User: The target is a DNA-binding transcriptional regulator of the LysR family, from Pseudomonadota. Its sequence, possibly a single domain, is: MDHVTAMRVFRRVVELESFVGAARDLGLSKAAVSKNVAGLEAHLGVRLLERTTRRMRTTEAGLAYYQRCLRILAEIEEADLEAAQQSRVPKGLLRVSAPMSFGLLHLAPIIAGFLERYPEIEVDLDMNDRAVNLVEEGYDIAIRGGGTFADSSLVAQRIIPVGRVLCASPRYLAARGVPAVPQDLQAHACLVYSLSSSPRNWRLIGPEQSVSIAIKGPYSVNNSIALREAALAGAGIALLPAFVIGTELEDGRLVRLLEDWQPEEQALYALFAQRRYLAPKIRCFIDFIRGELARVSGANRDKGQLPAP
The starting binder, a 65-residue minibinder, is: MKSKKLSKKELKKLYKYFDKELLEFFSEEYENGEYDEDEILFFAYEFFDDDEETIKLFKKYLGIN
Where do the two meet?

Model: On a strongly basic part of the target. Its helices offer Phe19, Val20, Arg24, Lys30, Ala31, Ser34, Lys35 and Ala38, its strands Arg51, Thr52, Arg55 and Met56, and its loops Ser18, Arg47, Thr53 and Arg54. The binder answers with helix 2, helix 3 and the loop between them. All of this is computed: poses come from a structure prediction model, and each change's effect is inferred from how confident that model is in the interface, with nothing measured. "The template" means the best design so far, at first the starting binder.

User: Take Phe42Val + Glu46Thr, both in binder helix 3. Phe42 packs on the target's Phe19, Arg51, Thr53, Arg55 and Met56. Glu46 hydrogen-bonds to Ser18 and, through its side chain, to the backbone of Phe19 and Val20. If both changes were made, would binding to the target suffer?

Model: Yes, binding is predicted to suffer badly, so the template stays. The model no longer settles on a confident interface. Val42 is probably too small to cover the surface that Phe42 spans, though the two changes can't be separated.

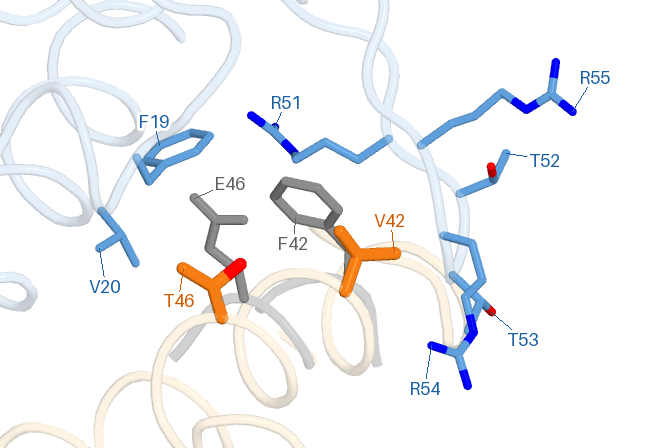
Phe42Val + Glu46Thr laid onto the template's pose, with old side chains gray, new ones orange and target residues, including Phe19, Arg51 and Arg55, blue. These views use one predicted model apiece and draw its polar contacts as dashes; the discussion ignores those that don't recur across predictions.

User: Next, Glu21Ser + Glu39Asp + Tyr45Arg. Glu21, in helix 2, forms a salt bridge with the target's Lys35; Glu39, in helix 3, pairs with Arg47 and Arg51; Tyr45, also in helix 3, packs on Thr53 and Arg54. Does this mutant improve binding?

Model: No, it is predicted to make binding much worse, and the template is unchanged. No dependable contacts remain to describe. A likely factor is charge: Ser21 cannot pair with Lys35, and Arg45 brings a positive charge towards Arg54.

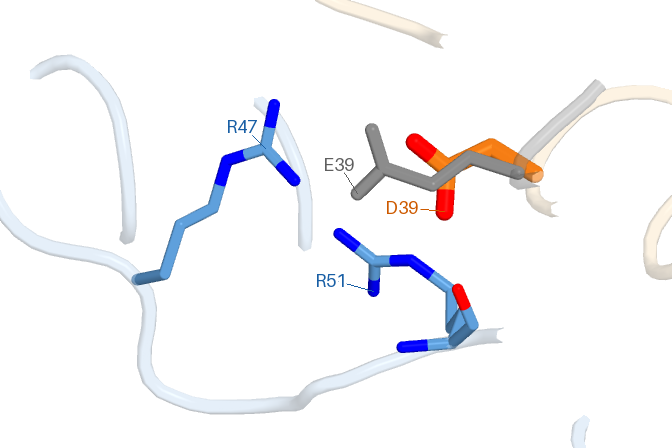
Glu39Asp laid onto the template's pose, beside target Arg47 and Arg51.

User: What about Leu41Ile + Phe47Gln in helix 3? Leu41 packs on the target's Thr53, while Phe47 packs on Val20 and Lys30 and its backbone hydrogen-bonds to Lys30. Does the pair leave affinity intact?

Model: No, predicted affinity drops sharply, and the template is kept. The docked arrangement becomes uncertain. Leu41Ile is a mild swap, whereas Gln47 gives up an aromatic ring for a polar amide, which may be the costlier change.

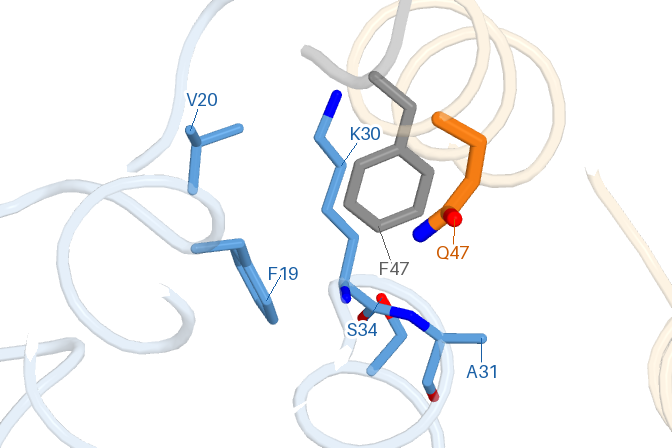
Phe47Gln near target Phe19, Val20, Lys30 and Ser34.

User: Now Tyr35Ile + Glu46Tyr. Tyr35, in the loop, packs on the target's Arg47, and Glu46 holds Ser18 and the backbone of Phe19 and Val20. Would binding suffer?

Model: Yes, a large loss is predicted, and the template carries on. The model finds no reliable interface. Tyr46 is bulkier than Glu46 and lacks its negative charge, so it is probably a poor stand-in there.

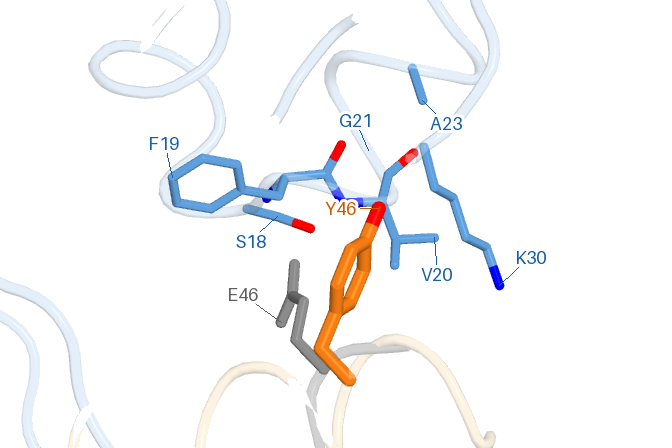
Glu46Tyr laid onto the template's pose, near target Ser18, Phe19, Val20 and Lys30.

User: Consider Phe43Asp + Phe47Gln. Phe43, in helix 3, packs on the target's Phe19 and Arg51; Phe47 sits against Val20 and Lys30. Does the mutant improve binding?

Model: No, binding is predicted to be far worse, so nothing is carried forward. The interface can't be placed with confidence. Both changes replace aromatic rings with polar groups, which probably strips away greasy contact near Phe19 and Val20.

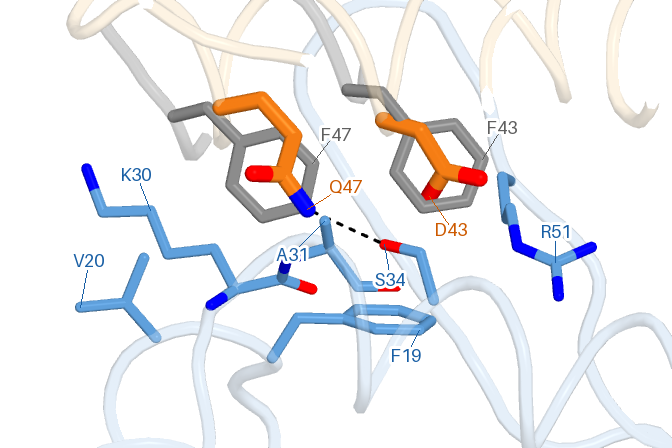
Phe43Asp + Phe47Gln near target Phe19, Val20, Lys30 and Arg51.

User: Suppose the rings are kept: Phe42Trp + Phe47Tyr. Phe42 covers Phe19, Arg51, Thr53, Arg55 and Met56 on the target, and Phe47 covers Val20 and Lys30. Is affinity left intact?

Model: No, affinity is predicted to fall steeply, and the template stays put. The model loses its firm placement of the binder. Both positions remain aromatic, and the earlier contacts don't explain the result.

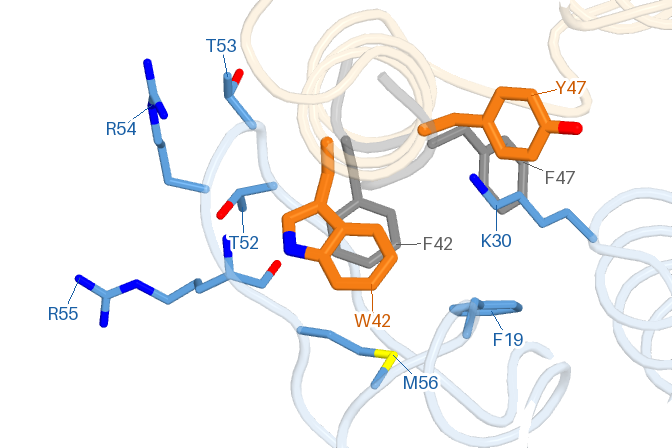
Phe42Trp + Phe47Tyr laid onto the template's pose, near target Phe19, Lys30, Arg55 and Met56.

User: Then Leu11Lys + Phe43Leu. Leu11, in helix 1, has no steady contact with the target, and Phe43 packs on Phe19 and Arg51. Would binding suffer?

Model: Yes, binding is predicted to be plainly worse, and the template holds its place. No trustworthy set of new contacts emerges. Leu43 is greasy but not aromatic, so it may cover Phe19 and Arg51 less well; what Lys11 contributes is unclear.

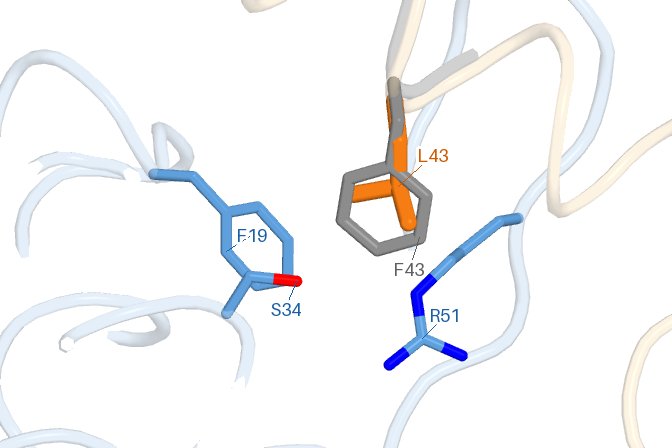
Phe43Leu near target Phe19, Ser34 and Arg51.

User: How about Leu22Arg + Glu34Lys? Leu22, in helix 2, packs on the target's Ala31. Glu34, in the loop, touches Arg47 through a backbone hydrogen bond. Does this improve binding?

Model: No, a much worse result is predicted, and the template remains. The pose becomes unreliable. Two added positive charges on an already basic site probably cause repulsion.

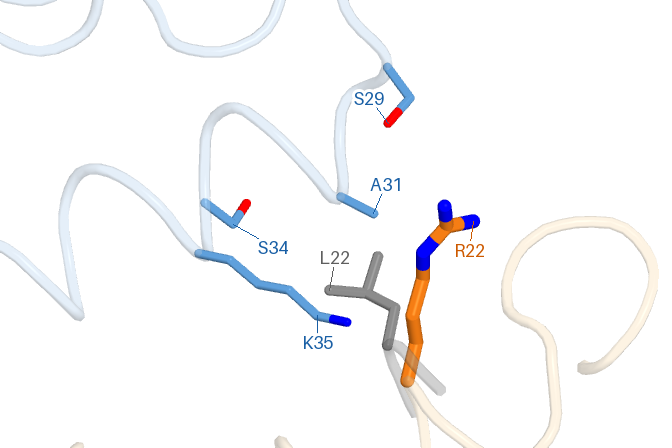
Leu22Arg laid onto the template's pose, near target Ala31, Ser34 and Lys35.

User: Next is Glu21Lys + Glu34Ile + Tyr45Phe. Glu21 pairs with the target's Lys35, Glu34 offers its backbone to Arg47, and Tyr45 packs on Thr53 and Arg54. Does affinity stay intact?

Model: No, affinity is expected to drop, plainly rather than drastically, so the template is retained. The new contacts can't be read with confidence. Lys21 would set like charge against Lys35, a likely contributor among the three changes.

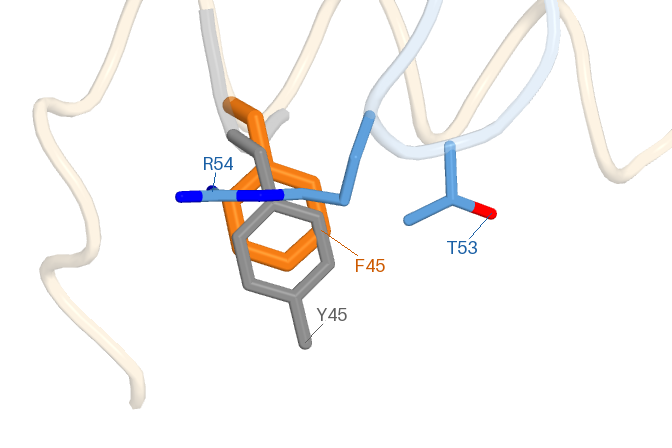
Tyr45Phe near target Thr53 and Arg54.

User: And Asp38His + Leu41Thr + Phe43Leu, all in helix 3? Asp38 hydrogen-bonds to the target's Thr53, Leu41 packs on that same threonine, and Phe43 packs on Phe19 and Arg51. Would binding suffer?

Model: Yes, binding is predicted to be worse, and the template stands. The model commits to no clear interface. Thr41 and Leu43 probably offer less nonpolar cover than the residues they replace, but the shares can't be told apart.

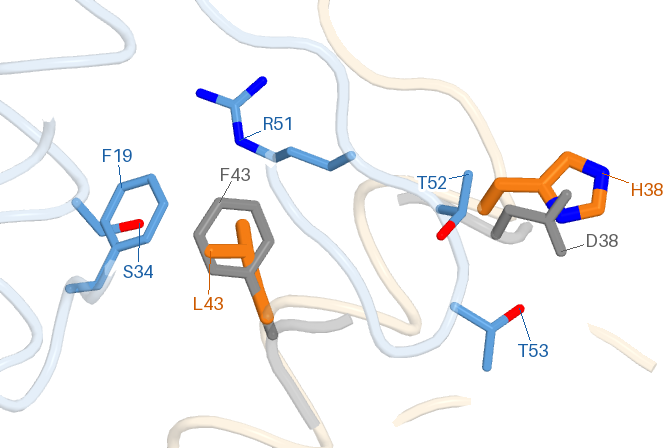
Asp38His + Phe43Leu near target Phe19, Arg51, Thr52 and Thr53.

User: Try Leu41Trp + Phe42Gln + Phe47Trp. Leu41 packs on the target's Thr53, Phe42 on the wider patch from Phe19 to Met56, and Phe47 on Val20 and Lys30. Does the mutant improve binding?

Model: No, it is predicted to be far worse, and the template is untouched. Again the docking is too uncertain to describe. Gln42 swaps a ring for a polar chain in the middle of the patch, which may outweigh any gain from the added tryptophans.

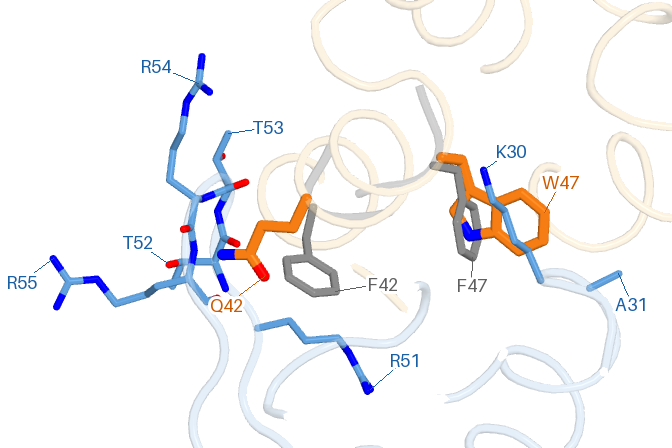
Phe42Gln + Phe47Trp laid onto the template's pose, near target Lys30, Arg51, Thr53 and Arg55.

User: Now Glu39Asp + Leu41Tyr. Glu39 forms salt bridges with the target's Arg47 and Arg51 and packs on Arg51; Leu41 packs on Thr53. Does this leave affinity intact?

Model: Yes, predicted affinity is about the same, and the template is not replaced. Asp39 keeps both salt bridges but not the packing on Arg51, and Tyr41 still packs on Thr53. Elsewhere, Tyr35 loses Arg47, while Asp38 and Phe42 lose Thr53. Retaining the acid's charge probably helps offset these losses.

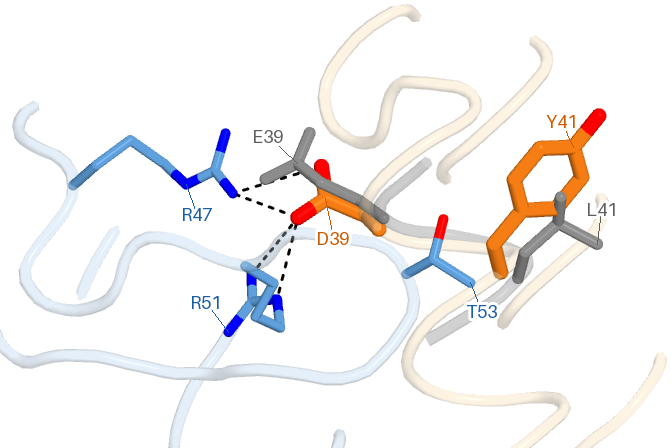
Glu39Asp + Leu41Tyr near target Arg47, Arg51 and Thr53.

User: Consider Glu34Asn + Phe42Trp. Glu34's backbone hydrogen-bonds to the target's Arg47, and Phe42 packs on Phe19, Arg51, Thr53, Arg55 and Met56. Would binding suffer?

Model: No, binding is predicted to improve, and this mutant becomes the template. Asn34 keeps the backbone bond. Trp42 keeps every old contact and adds Thr52 and Arg54, while Glu46 stops packing on Phe19. The larger ring system probably helps, though Asn34 may share the credit.

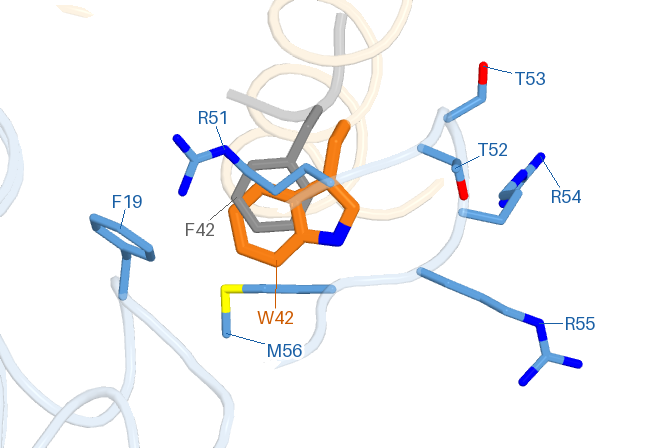
Phe42Trp near target Phe19, Arg51, Thr52, Arg54 and Met56.

User: From that template, take Asn34Glu + Tyr45His. Asn34 uses its backbone to reach the target's Arg47, and Tyr45 packs on Thr53 and Arg54. Does the mutant improve binding?

Model: No, binding is predicted to be much worse, so the template keeps Asn34 and Tyr45. The interface is no longer confidently placed. Glu34 merely restores the starting residue, and the contacts don't show which change matters more.

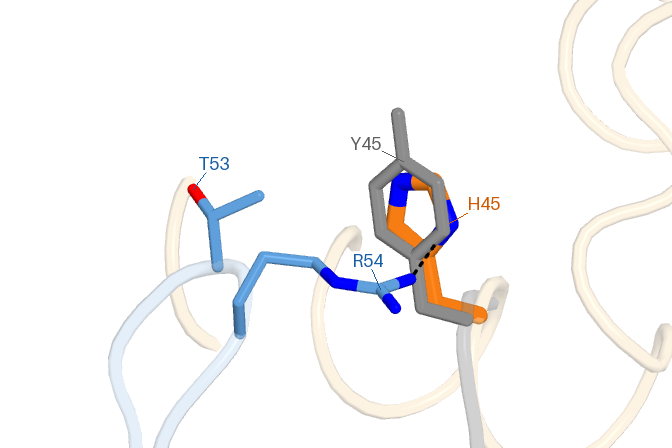
Tyr45His near target Thr53 and Arg54.

User: Next, Phe47Tyr + Phe48Ala in helix 3. In this template, Phe47 packs on the target's Phe19, Val20 and Lys30, and Phe48 has no steady contact. Is affinity left intact?

Model: No, affinity is predicted to increase, and by a large margin; this is the new template. Tyr47 keeps the packing, and its side chain hydrogen-bonds to Ser34 and the backbone of Lys30. Its own backbone also bonds to Lys30, as does that of Tyr17 in helix 1, and Glu46 packs on Phe19 again. The added hydroxyl plausibly helps, but Ala48, still without contact, can't be ruled out.

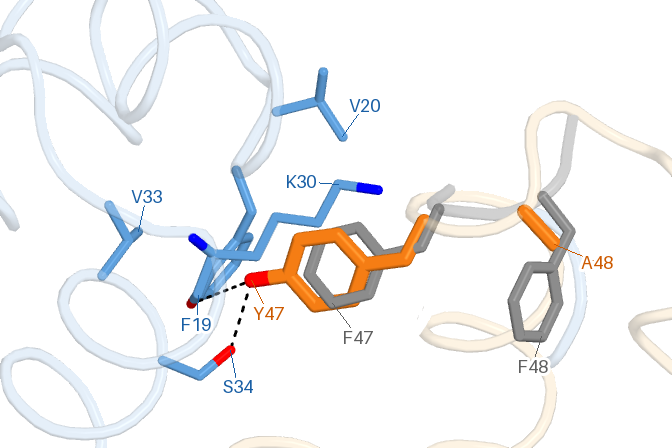
Phe47Tyr + Phe48Ala near target Phe19, Val20, Lys30 and Ser34.

User: Then Asn34Asp + Asp38Ser + Tyr47His. Asn34 now only grazes the target's Arg47, Asp38 packs on Thr52 and hydrogen-bonds to Thr53, and Tyr47 has the contacts just described. Would binding suffer?

Model: Yes, severely, by prediction, and the template stays. Asp34 makes a backbone bond to Arg47, and Ser38 keeps Thr52 and meets Thr53 backbone to backbone. His47, however, packs only on Val20 and Lys30, without Tyr47's hydrogen bonds. That loss is the likeliest reason, though three changes are mixed.

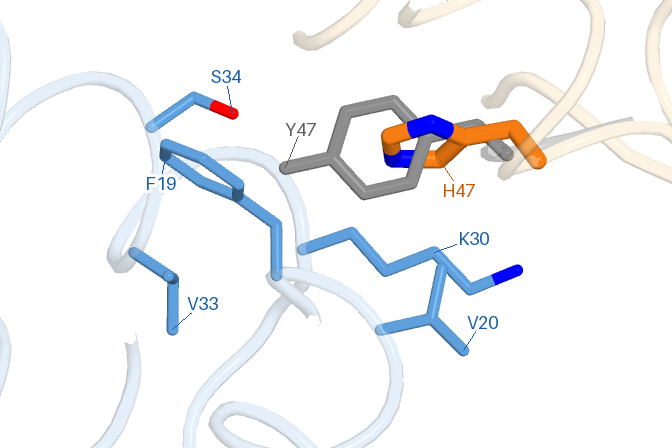
Tyr47His near target Phe19, Val20, Lys30 and Ser34.

User: What of Glu29Phe + Tyr45His + Asp49Glu? Glu29, in helix 2, and Asp49, in the loop after helix 3, have no steady contact; Tyr45 packs on the target's Thr53 and Arg54. Does this improve binding?

Model: Yes, a plain improvement is predicted, and the mutant becomes the template. Phe29 packs on Ala38 and Glu49 forms a salt bridge with Arg24. His45 makes no steady contact, and Trp42 lets go of Thr52. The two new contacts probably outweigh those losses, but their shares are unknown.

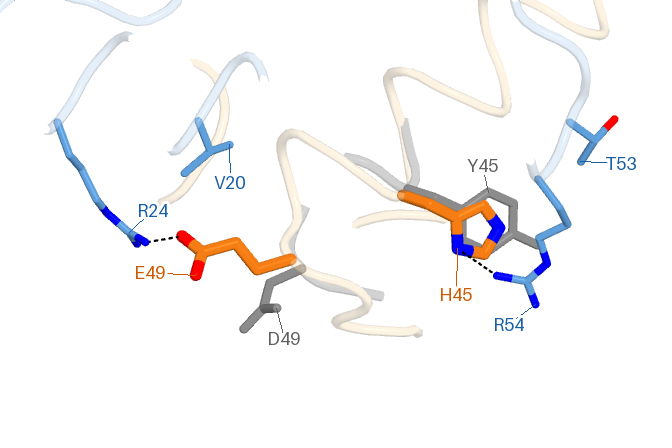
Tyr45His + Asp49Glu near target Val20, Arg24, Thr53 and Arg54.

User: Which design ends up best?

Model: That last mutant, predicted to be far better than the starting binder. It carries Glu29Phe, Glu34Asn, Phe42Trp, Tyr45His, Phe47Tyr, Phe48Ala and Asp49Glu: MKSKKLSKKELKKLYKYFDKELLEFFSEFYENGNYDEDEILWFAHEYAEDDEETIKLFKKYLGIN

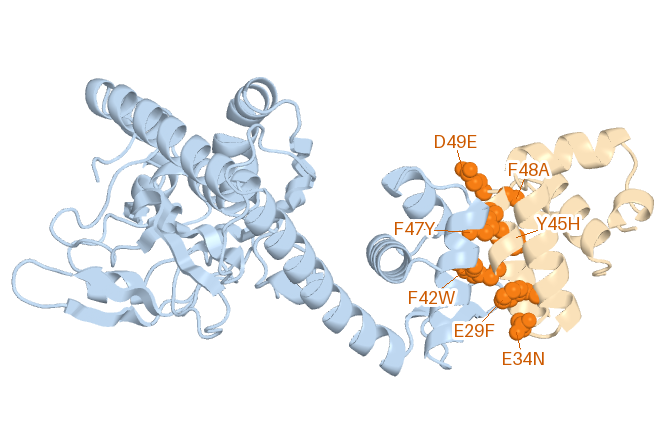
The whole final complex, target pale blue and binder pale orange, with the side chains that differ from the start as orange spheres.

User: So what does this target want from a binder?

Model: The predictions favor an aromatic core on helix 3, ringed by acids. Position 42 wants a large ring: valine and glutamine appear only in much weaker mutants, while tryptophan is in the best design. Position 47 favors tyrosine, which adds hydrogen bonds to packing; glutamine, tryptophan and histidine all sit in poor combinations. Yet Trp42 and Tyr47 fail together without Asn34 and Ala48, so context matters. Phe43 also looks worth keeping, since leucine and aspartate fare badly there, always alongside other changes.

Among the acids, Glu21 answers Lys35, Glu39 answers Arg47 and Arg51, and Glu46 holds Ser18, Phe19 and Val20. Aspartate at 39 can keep the salt bridges, but brings no gain. Position 22 suits a nonpolar side chain against Ala31. Phe29 and Glu49 are promising additions at Ala38 and Arg24, though never tested apart. Position 45 is ambiguous: histidine appears in both a poor mutant and the best one.

What to avoid is mainly extra positive charge facing this basic surface, and small or polar replacements in the aromatic core. Whether any of these designs really binds remains unknown.